Designing a minibinder against a virion structural protein

A tyrosine on a strand of the target is the landmark of this site, the only aromatic side chain among a leucine, a valine, a proline and mostly small or polar loop residues. The target is a virion structural protein, or possibly one domain of it, and the binder is a helical minibinder of 94 residues. Nothing here has been made or tested in a laboratory, so every structure and every effect on binding is a prediction.

Target sequence: MPQSEANKDGISILSAQAVTTSGTSAQSAAFGTQTRMVRLCATQAVYFRVGQNPTAINTDTLLPANTVERVAVKPGWRVAALQVSAGGSLSIAECE

Starting binder: SSEDMQKLKKFLIEGIKGGTKREKKILRKFIKEIKKFLEKGDLKGAKEFVQENHHKLPQRFMHLIVLVQEADEGEIEKALKILDELEEALDEYS

Co-folded model of the target and the binder:
């Protein structure tokens, strides 16, 4: 069964990751070789940044809870996330 | 928690000190709309408002969205007091 059927914007989801967030910056696994964009959504607000070996700090971009953000990335990058006030989970859809 | 709300307020005040006039005008509009809901005790309405409109708020003020999203019914008065303090800061650093 094709897993991209839920993609109403024509963006193909290549794979998915989840990162548990806390008061310490946590990284995703490296994005796949075809990944050019990630779709982010968190259960609790996070600070985040993308890059090859990122560490999130509290001056990075804030993503509020239950908000979808699309971020351009390069293959092999990661996203790092740090809680704003409470820990939760960051969902990451790797997209082409 | 009350400690989390005070931390969010501190970030918002720092954002006010560094924000442009246009950014601060947008913040003031958001505060006014949020206060309308909270003064009626309508926390659900305030949360829906910020969920629907967060993209209009400058990034330096995103802690306001978190403040509203994380508030519970017992924290409405604390949230209103913080919003009043933010309006005072907007007047001071205008």
């Amino acid at each position: 069964m094709p897993q991209s059927e839920a993609n109403k914007d024509g963006i193909s989801i290549l794979s998915a990751q989840a990162v548990t967030t806390s008061g310490t910056s946590a990284q995703s696994a490296a994005f796949g070789t075809q990944t050019r964009m990630v779709r982010l959504c968190a259960t609790q607000a996070v600070y985040f940044r993308v890059g090859q070996n990122p560490t999130a700090i509290n001056t990075d971009t804030l993503l509020p809870a239950n908000t979808v953000e699309r971020v351009a990335v390069k293959p092999g990058w990661r996203v790092a996330a740090l809680q704003v006030s409470a820990g939760g989970s960051l969902s990451i859809a790797e997209c082409e | 928690s009350s400690e989390d709300m005070q931390k969010l307020k501190k970030f918002l005040i720092e954002g006010i000190k560094g924000g442009t006039k246009r950014e601060k005008k947008i913040l003031r509009k958001f505060i006014k709309e949020i206060k309308k809901f909270l003064e009626k005790g309508d926390l659900k309405g305030a949360k829906e408002f910020v969920q629907e409109n967060h993209h209009k708020l400058p990034q330096r003020f995103m802690h306001l969205i978190v403040l509203v999203q994380e508030a519970d019914e017992g924290e409405i008065e604390k949230a209103l007091k913080i919003l009043d303090e933010l309006e005072e800061a907007l007047d001071e650093y205008s």

That tyrosine is Tyr47. With Thr61 and Leu62 it forms the strand portion of the site, while loops supply Ala45, Asn58, Thr59, the stretch from Pro64 to Thr67, and Val84 and Ser85. The starting binder lays helix 4 across this surface, with further contacts from helix 1, helix 3 and a loop. Each variant is made from the best design so far, the current lead, and compared with it.

Variant 1. We begin with two binder mutations, Leu8 to Tyr in helix 1 and His55 to Tyr in helix 3. Leu8 only grazes the target's Val84, and His55 has no lasting contact. The pair is predicted to boost binding greatly and becomes the current lead. Tyr8 rests against Val84 and hydrogen-bonds to the target's Ser85, while Tyr55 still makes no steady contact. Elsewhere in the binder, Lys7 gains a hydrogen bond to the Val84 backbone, His63 settles against Tyr47, and Asp4 eases away from Ser85. A ring tipped with a hydroxyl seems well suited to a valine beside a serine, though this variant alone cannot divide the credit.

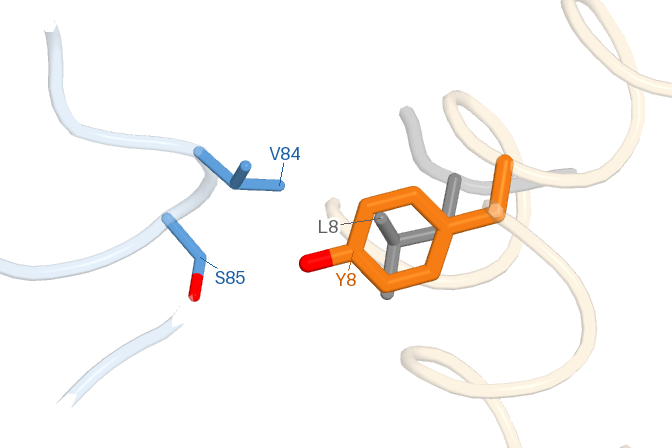
Leu8 to Tyr beside target Val84 and Ser85, with the old side chain in gray, the new one in orange and target residues in blue. In every panel, a dashed line is a polar contact in that particular model; the text goes by what most predictions agree on, which may be fewer bonds.

Variant 2. Next come Gln51 to Lys in helix 3 and Ile65 to Tyr in helix 4. Gln51 hydrogen-bonds to the backbone of the target's Asn66, and Ile65 lies against Pro64 in the same target loop. This variant ranks far worse. It has no reliable docked arrangement, so we cannot read new contacts. Lysine may be a poor substitute for the amide, or tyrosine may crowd the proline.

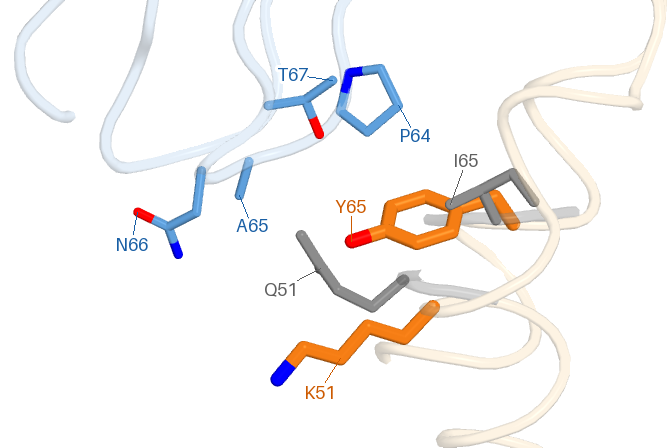
Gln51 to Lys and Ile65 to Tyr, with target Pro64, Ala65, Asn66 and Thr67.

Variant 3. Now Gln51, the partner of the Asn66 backbone, goes to Thr, and the binder's Val66 goes to Tyr. Val66 sits in helix 4 against the target's Ala45 and Leu62. The mutations are predicted to diminish binding sharply, and again the binder cannot be placed with confidence. Threonine may be too short, and tyrosine too large for the valine's space. Both variants at position 51 carry a second mutation, so its own importance stays uncertain.

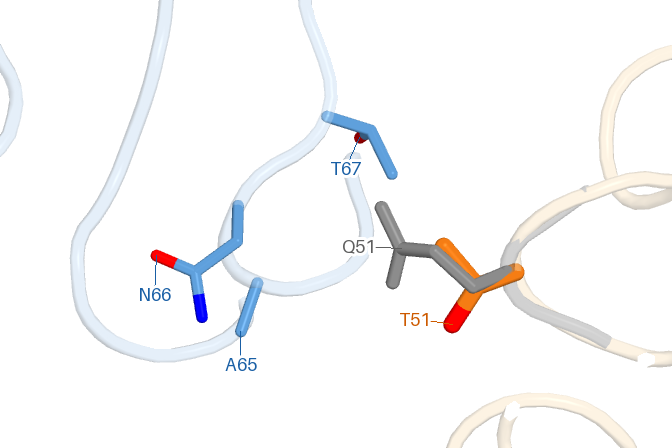
Gln51 to Thr, laid onto the earlier design's pose, near target Ala65, Asn66 and Thr67.

Variant 4. Here we have His63 to Phe alone, in helix 4. The histidine hydrogen-bonds to Tyr47 and nestles against both Tyr47 and Leu62 of the target. The result ranks far worse, with no dependable placement on the target. Phenylalanine keeps a ring, but a larger one without nitrogens, so histidine's combination of compact shape and polarity probably matters.

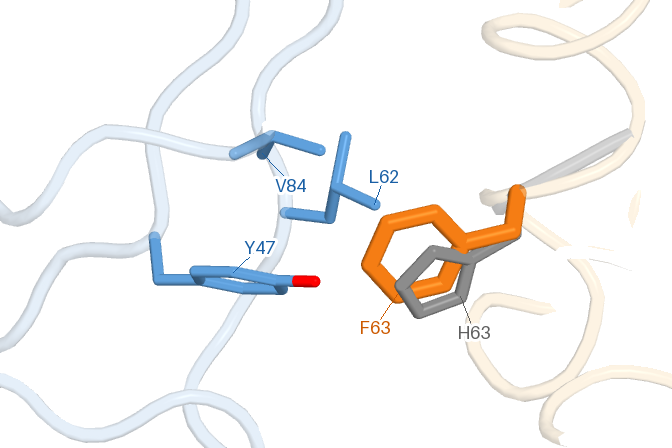
His63 to Phe, laid onto the earlier design's pose, with target Tyr47, Leu62 and Val84.

Variant 5. Lys78 to Glu reverses a charge in binder helix 5, where the lysine has no steady contact with the target. Predicted binding is essentially unchanged, and the current lead stays. The glutamate makes no contact either, which probably explains why its charge matters so little.

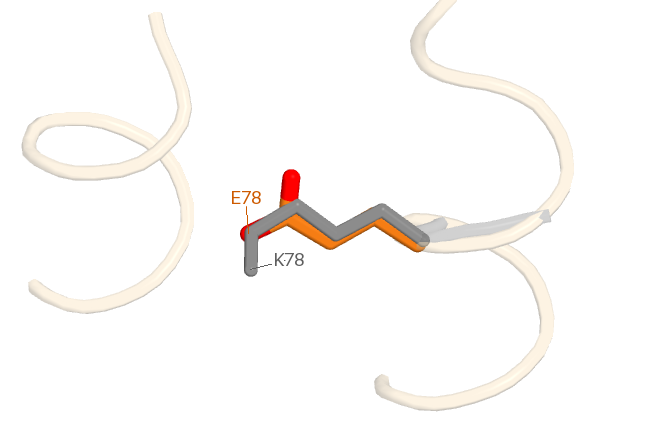
Lys78 to Glu, with no target residue close enough to be drawn.

Variant 6. Tyr8 to Leu restores the starting residue while keeping the binder's Tyr55. The tyrosine being replaced covers Val84 and hydrogen-bonds to Ser85. The reversion ranks worse, so Tyr8 is retained. Leucine only brushes Val84 and cannot bond to the serine, and binder Lys7 loses its backbone bond too. This isolates a contribution from Tyr8, probably through its reach and its hydroxyl, without settling whether Tyr55 adds anything.

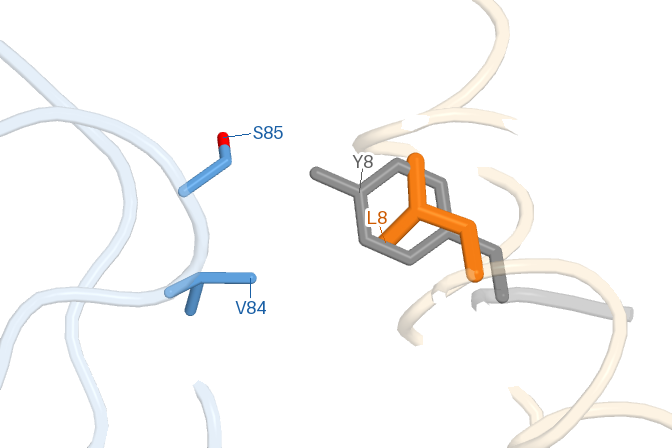
Tyr8 to Leu, with target Val84 and Ser85.

Variant 7. One turn along helix 1, we have Phe11 to Arg. In the current lead, the phenylalanine makes only glancing contact with the target's Tyr47 and Asn58. The mutation is predicted to boost binding, and this variant becomes the current lead, carrying Tyr8, Arg11 and Tyr55. Arg11 hydrogen-bonds to Tyr47 and to the backbone of Asn58, although binder Lys7 gives up its bond to Val84. Arginine's length and broad tip of hydrogen-bond donors seem to let it bridge strand and loop.

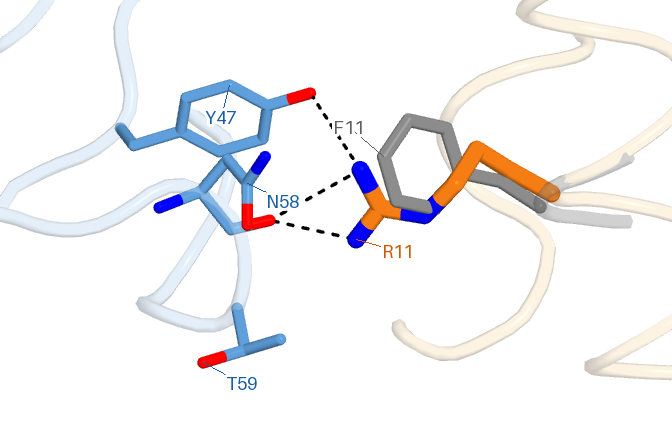
Phe11 to Arg, with target Tyr47, Asn58 and Thr59.

Variant 8. Arg11 to Tyr and His63 to Arg change both binder partners of Tyr47. Arg11 links it to the Asn58 backbone, and His63 bonds to it while lying against it and Leu62. Together the mutations rank far worse. Tyr11 hydrogen-bonds to Asn58 but not to Tyr47. Arg63 keeps the bond and packing with Tyr47 and reaches the Asn58 backbone, yet leaves Leu62. Polar contacts evidently are not enough. The lost bridge or the lost leucine packing could be responsible.

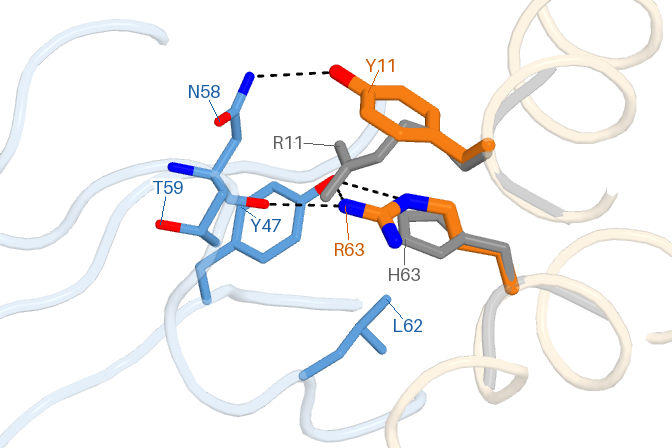
Arg11 to Tyr and His63 to Arg, with target Tyr47, Asn58, Thr59 and Leu62.

Variant 9. Tyr8 to Met is paired with Arg11 to Tyr, replacing helix 1's contacts with Val84 and Ser85 and with Tyr47 and Asn58. Predicted binding diminishes steeply. Met8 still lies on Val84 but has no bond to Ser85, and Tyr11 again bonds only to Asn58. The binder's Lys7 and Val66 pick up contacts with Val84, which do not compensate. The missing bonds to Ser85 and Tyr47 are plausible causes, though we cannot apportion the loss.

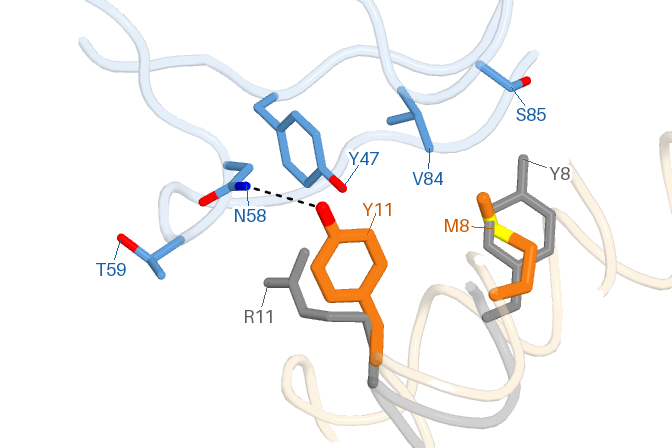
Tyr8 to Met and Arg11 to Tyr, with target Tyr47, Asn58, Thr59, Val84 and Ser85.

Variant 10. We turn to Arg11 to Lys with His54 to Met. Arg11 spans Tyr47 and Asn58, while His54, in helix 3, leans on the target's Thr67. This combination ranks far worse. Lys11 bonds to Asn58, including its backbone, but misses Tyr47. Met54 touches both Pro64 and Thr67, while the binder's Gln51 and Gln69 lose their bonds to the backbone of target Asn66 and Ala65. Keeping the positive charge does not preserve the bridge, and methionine may also disturb the fit along that loop.

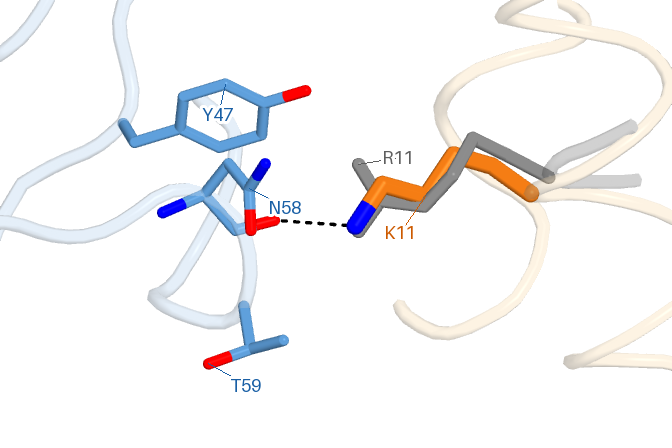
Arg11 to Lys, with target Tyr47, Asn58 and Thr59.

Variant 11. Gln59 to Phe alters the binder loop ahead of helix 4. The glutamine lies against the target's Thr61 and Leu62 and hydrogen-bonds to the Leu62 backbone. The mutation is predicted to diminish binding. Phe59 abandons those contacts and merely skims the target's Glu69, although binder Val66 gains contact with Pro64. An exposed stretch of strand backbone probably favors a polar partner, which phenylalanine cannot be.

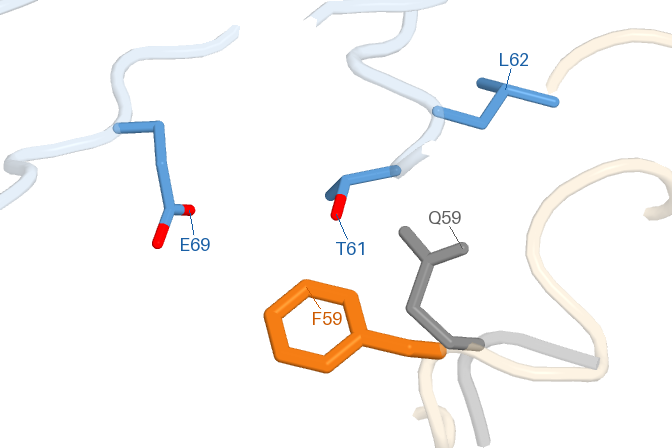
Gln59 to Phe, with target Thr61, Leu62 and Glu69.

Variant 12. Near the start of helix 1 we have Asp4 to Phe, where the aspartate scarcely reaches Ser85. The variant ranks level with the current lead and is not carried forward. Phe4 does settle against the serine, but a small polar residue at the rim probably offers a ring little to bury.

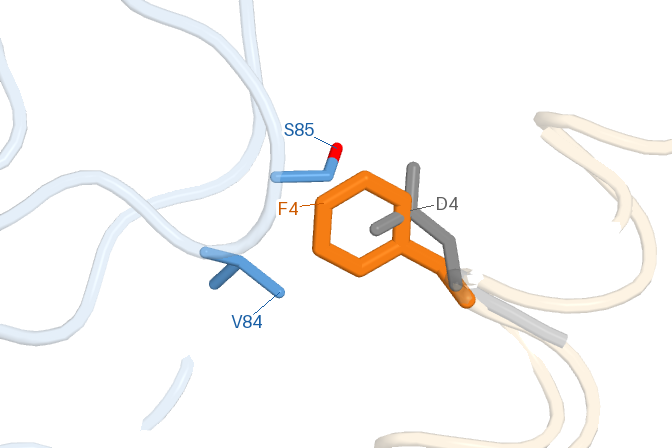
Asp4 to Phe, with target Val84 and Ser85.

Variant 13. Arg11 to Asn, on its own, puts a short amide in place of the side chain that bonds to Tyr47 and the Asn58 backbone. It ranks worse. Asn11 holds no steady contact with the target, even though binder Lys7 recovers its bond to Val84. Asparagine can form hydrogen bonds, but it appears too short to deliver them here.

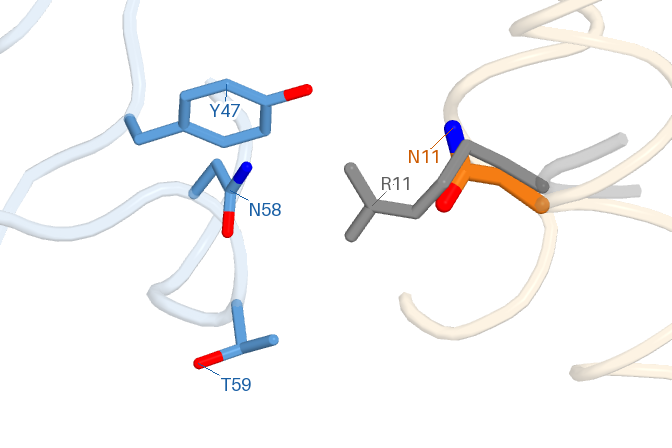
Arg11 to Asn, with target Tyr47, Asn58 and Thr59.

Variant 14. Arg11 to Met replaces the same link between Tyr47 and Asn58 with a long, nonpolar side chain. This is predicted to diminish binding. Met11 only grazes those residues, much as phenylalanine did. In the binder, Lys7 regains its Val84 bond and Gln59 loses packing against Leu62. Taken with the other substitutions, this suggests position 11 needs both reach and a tip able to engage Tyr47 and Asn58 at once.

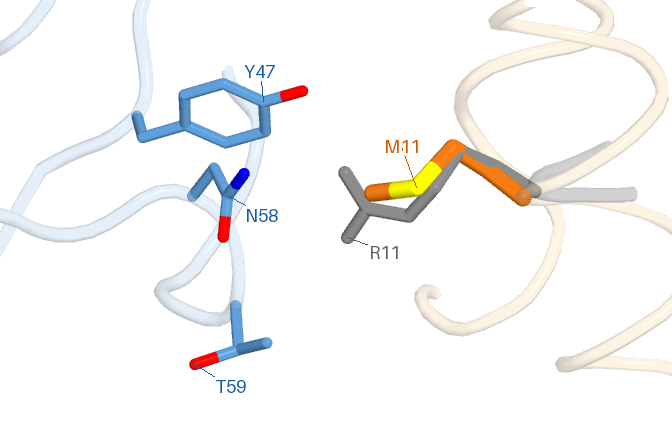
Arg11 to Met, with target Tyr47, Asn58 and Thr59.

Variant 15. At the far end of helix 4 comes Glu70 to Val. The glutamate hydrogen-bonds to Ser85. The variant ranks worse than the current lead. Val70 hardly meets the serine, and added packing, of binder Val66 on Val84 and binder Gln69 on Ala65, does not make up the difference. The serine's hydroxyl seems better served by a long polar partner.

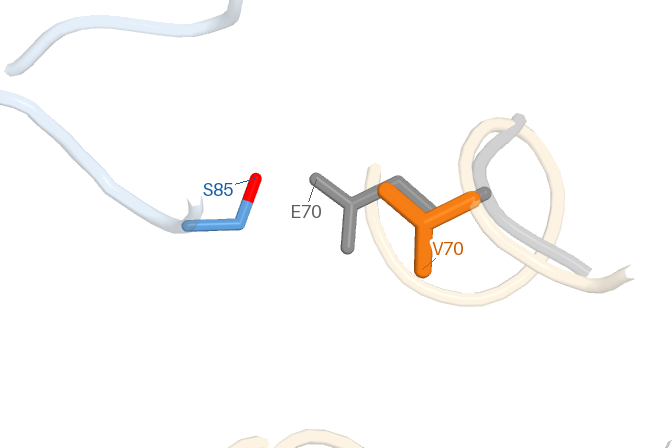
Glu70 to Val, with target Ser85.

Variant 16. Met62 to Gln and His63 to Tyr change neighbors in helix 4. The binder's Met62 covers the target's Leu62 and Pro64, and His63 engages Tyr47 and Leu62. A large drop in binding is predicted. The binder shifts on the target, and Gln62 retains only Pro64. Tyr63 still bonds to Tyr47 and touches Leu62 but no longer packs against Tyr47. Binder Arg11 loses its Tyr47 bond, and Gln59 its packing on Thr61 and Leu62. A bulkier ring, a polar residue over a nonpolar patch, or both may unseat the helix.

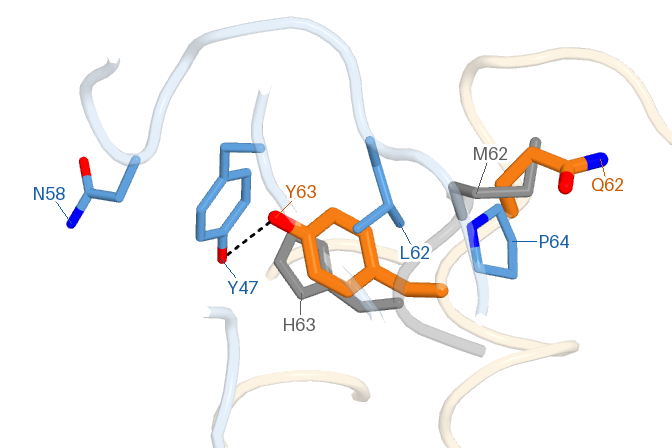
Met62 to Gln and His63 to Tyr, with target Tyr47, Asn58, Leu62 and Pro64.

Variant 17. Met62 to Val keeps a nonpolar binder residue at the position covering target Leu62 and Pro64. It ranks far worse. Val62 still touches both, so its own contacts do not explain the size of the loss. However, binder Gln59 loses packing on Leu62, and His63 on Tyr47. A short, branched residue, which also suits helices less well, may seat its neighbors poorly.

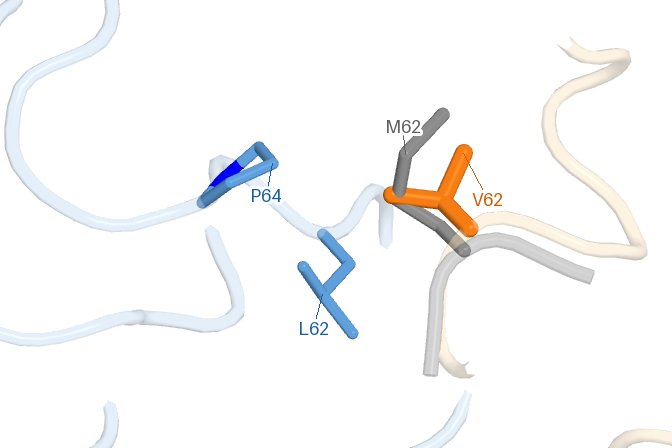
Met62 to Val, with target Leu62 and Pro64.

Variant 18. Asp4 to Gln lengthens and neutralizes the binder side chain that just brushes Ser85. Predicted binding holds about steady, and Asp4 stays. Gln4 rests against the serine, as phenylalanine did, which suggests that extra contact at this edge is worth little.

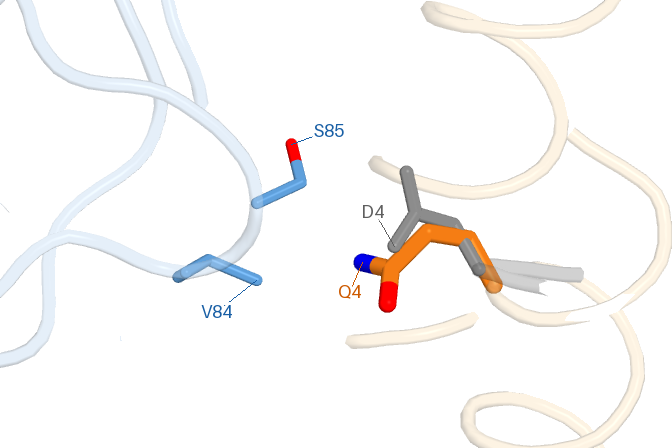
Asp4 to Gln, with target Val84 and Ser85.

Variant 19. Gly18 to Lys adds a charged side chain in helix 1, where the glycine has no lasting target contact. The two designs rank about the same, and the current lead is kept. Lys18 also fails to engage the target, so the position probably lies outside the interface.

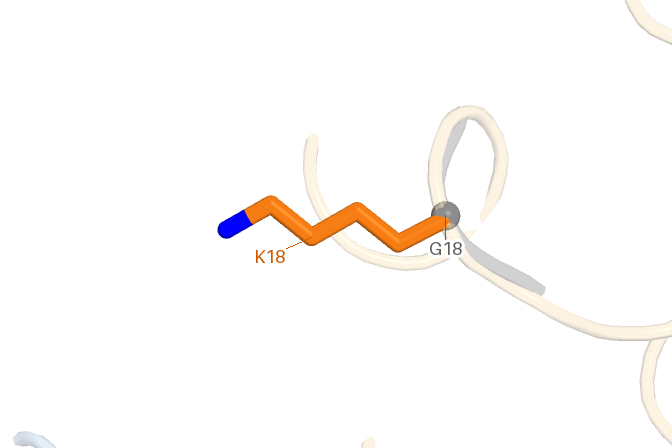
Gly18 to Lys, with no target residue close enough to be drawn.

The best design overall is variant 7, which carries Leu8 to Tyr, Phe11 to Arg and His55 to Tyr. It ranks far better than the start, and its interface is predicted with confidence.

Final binder: SSEDMQKYKKRLIEGIKGGTKREKKILRKFIKEIKKFLEKGDLKGAKEFVQENHYKLPQRFMHLIVLVQEADEGEIEKALKILDELEEALDEYS

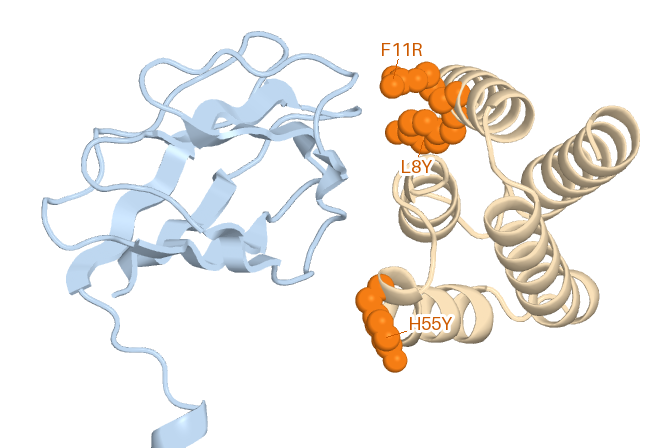
The whole final complex, with the target in pale blue, the binder in pale orange and side chains that differ from the start as orange spheres.

So what does this target want? Around its Tyr47, the predictions favor a compact polar ring, histidine, at binder position 63, and an arginine at position 11 long enough to bond to both Tyr47 and the Asn58 backbone. At its Val84 and Ser85, they favor tyrosine at binder position 8, offering both packing and a hydroxyl, with glutamate at 70 as another partner for the serine. Around its Leu62, they favor a long, flexible, nonpolar methionine at binder position 62 and a glutamine at 59 to meet the backbone.

The binder's Gln51, His54, Ile65, Val66 and Gln69 complete the modelled interface, mostly along the target loop from Pro64 to Thr67. They are sensible to keep, though none is varied alone. The predictions argue against replacing hydrogen-bonding side chains with nonpolar ones, shortening positions 11 or 62, or putting larger rings at 63, and they show little to gain from the changes tried at binder positions 4, 18 and 78.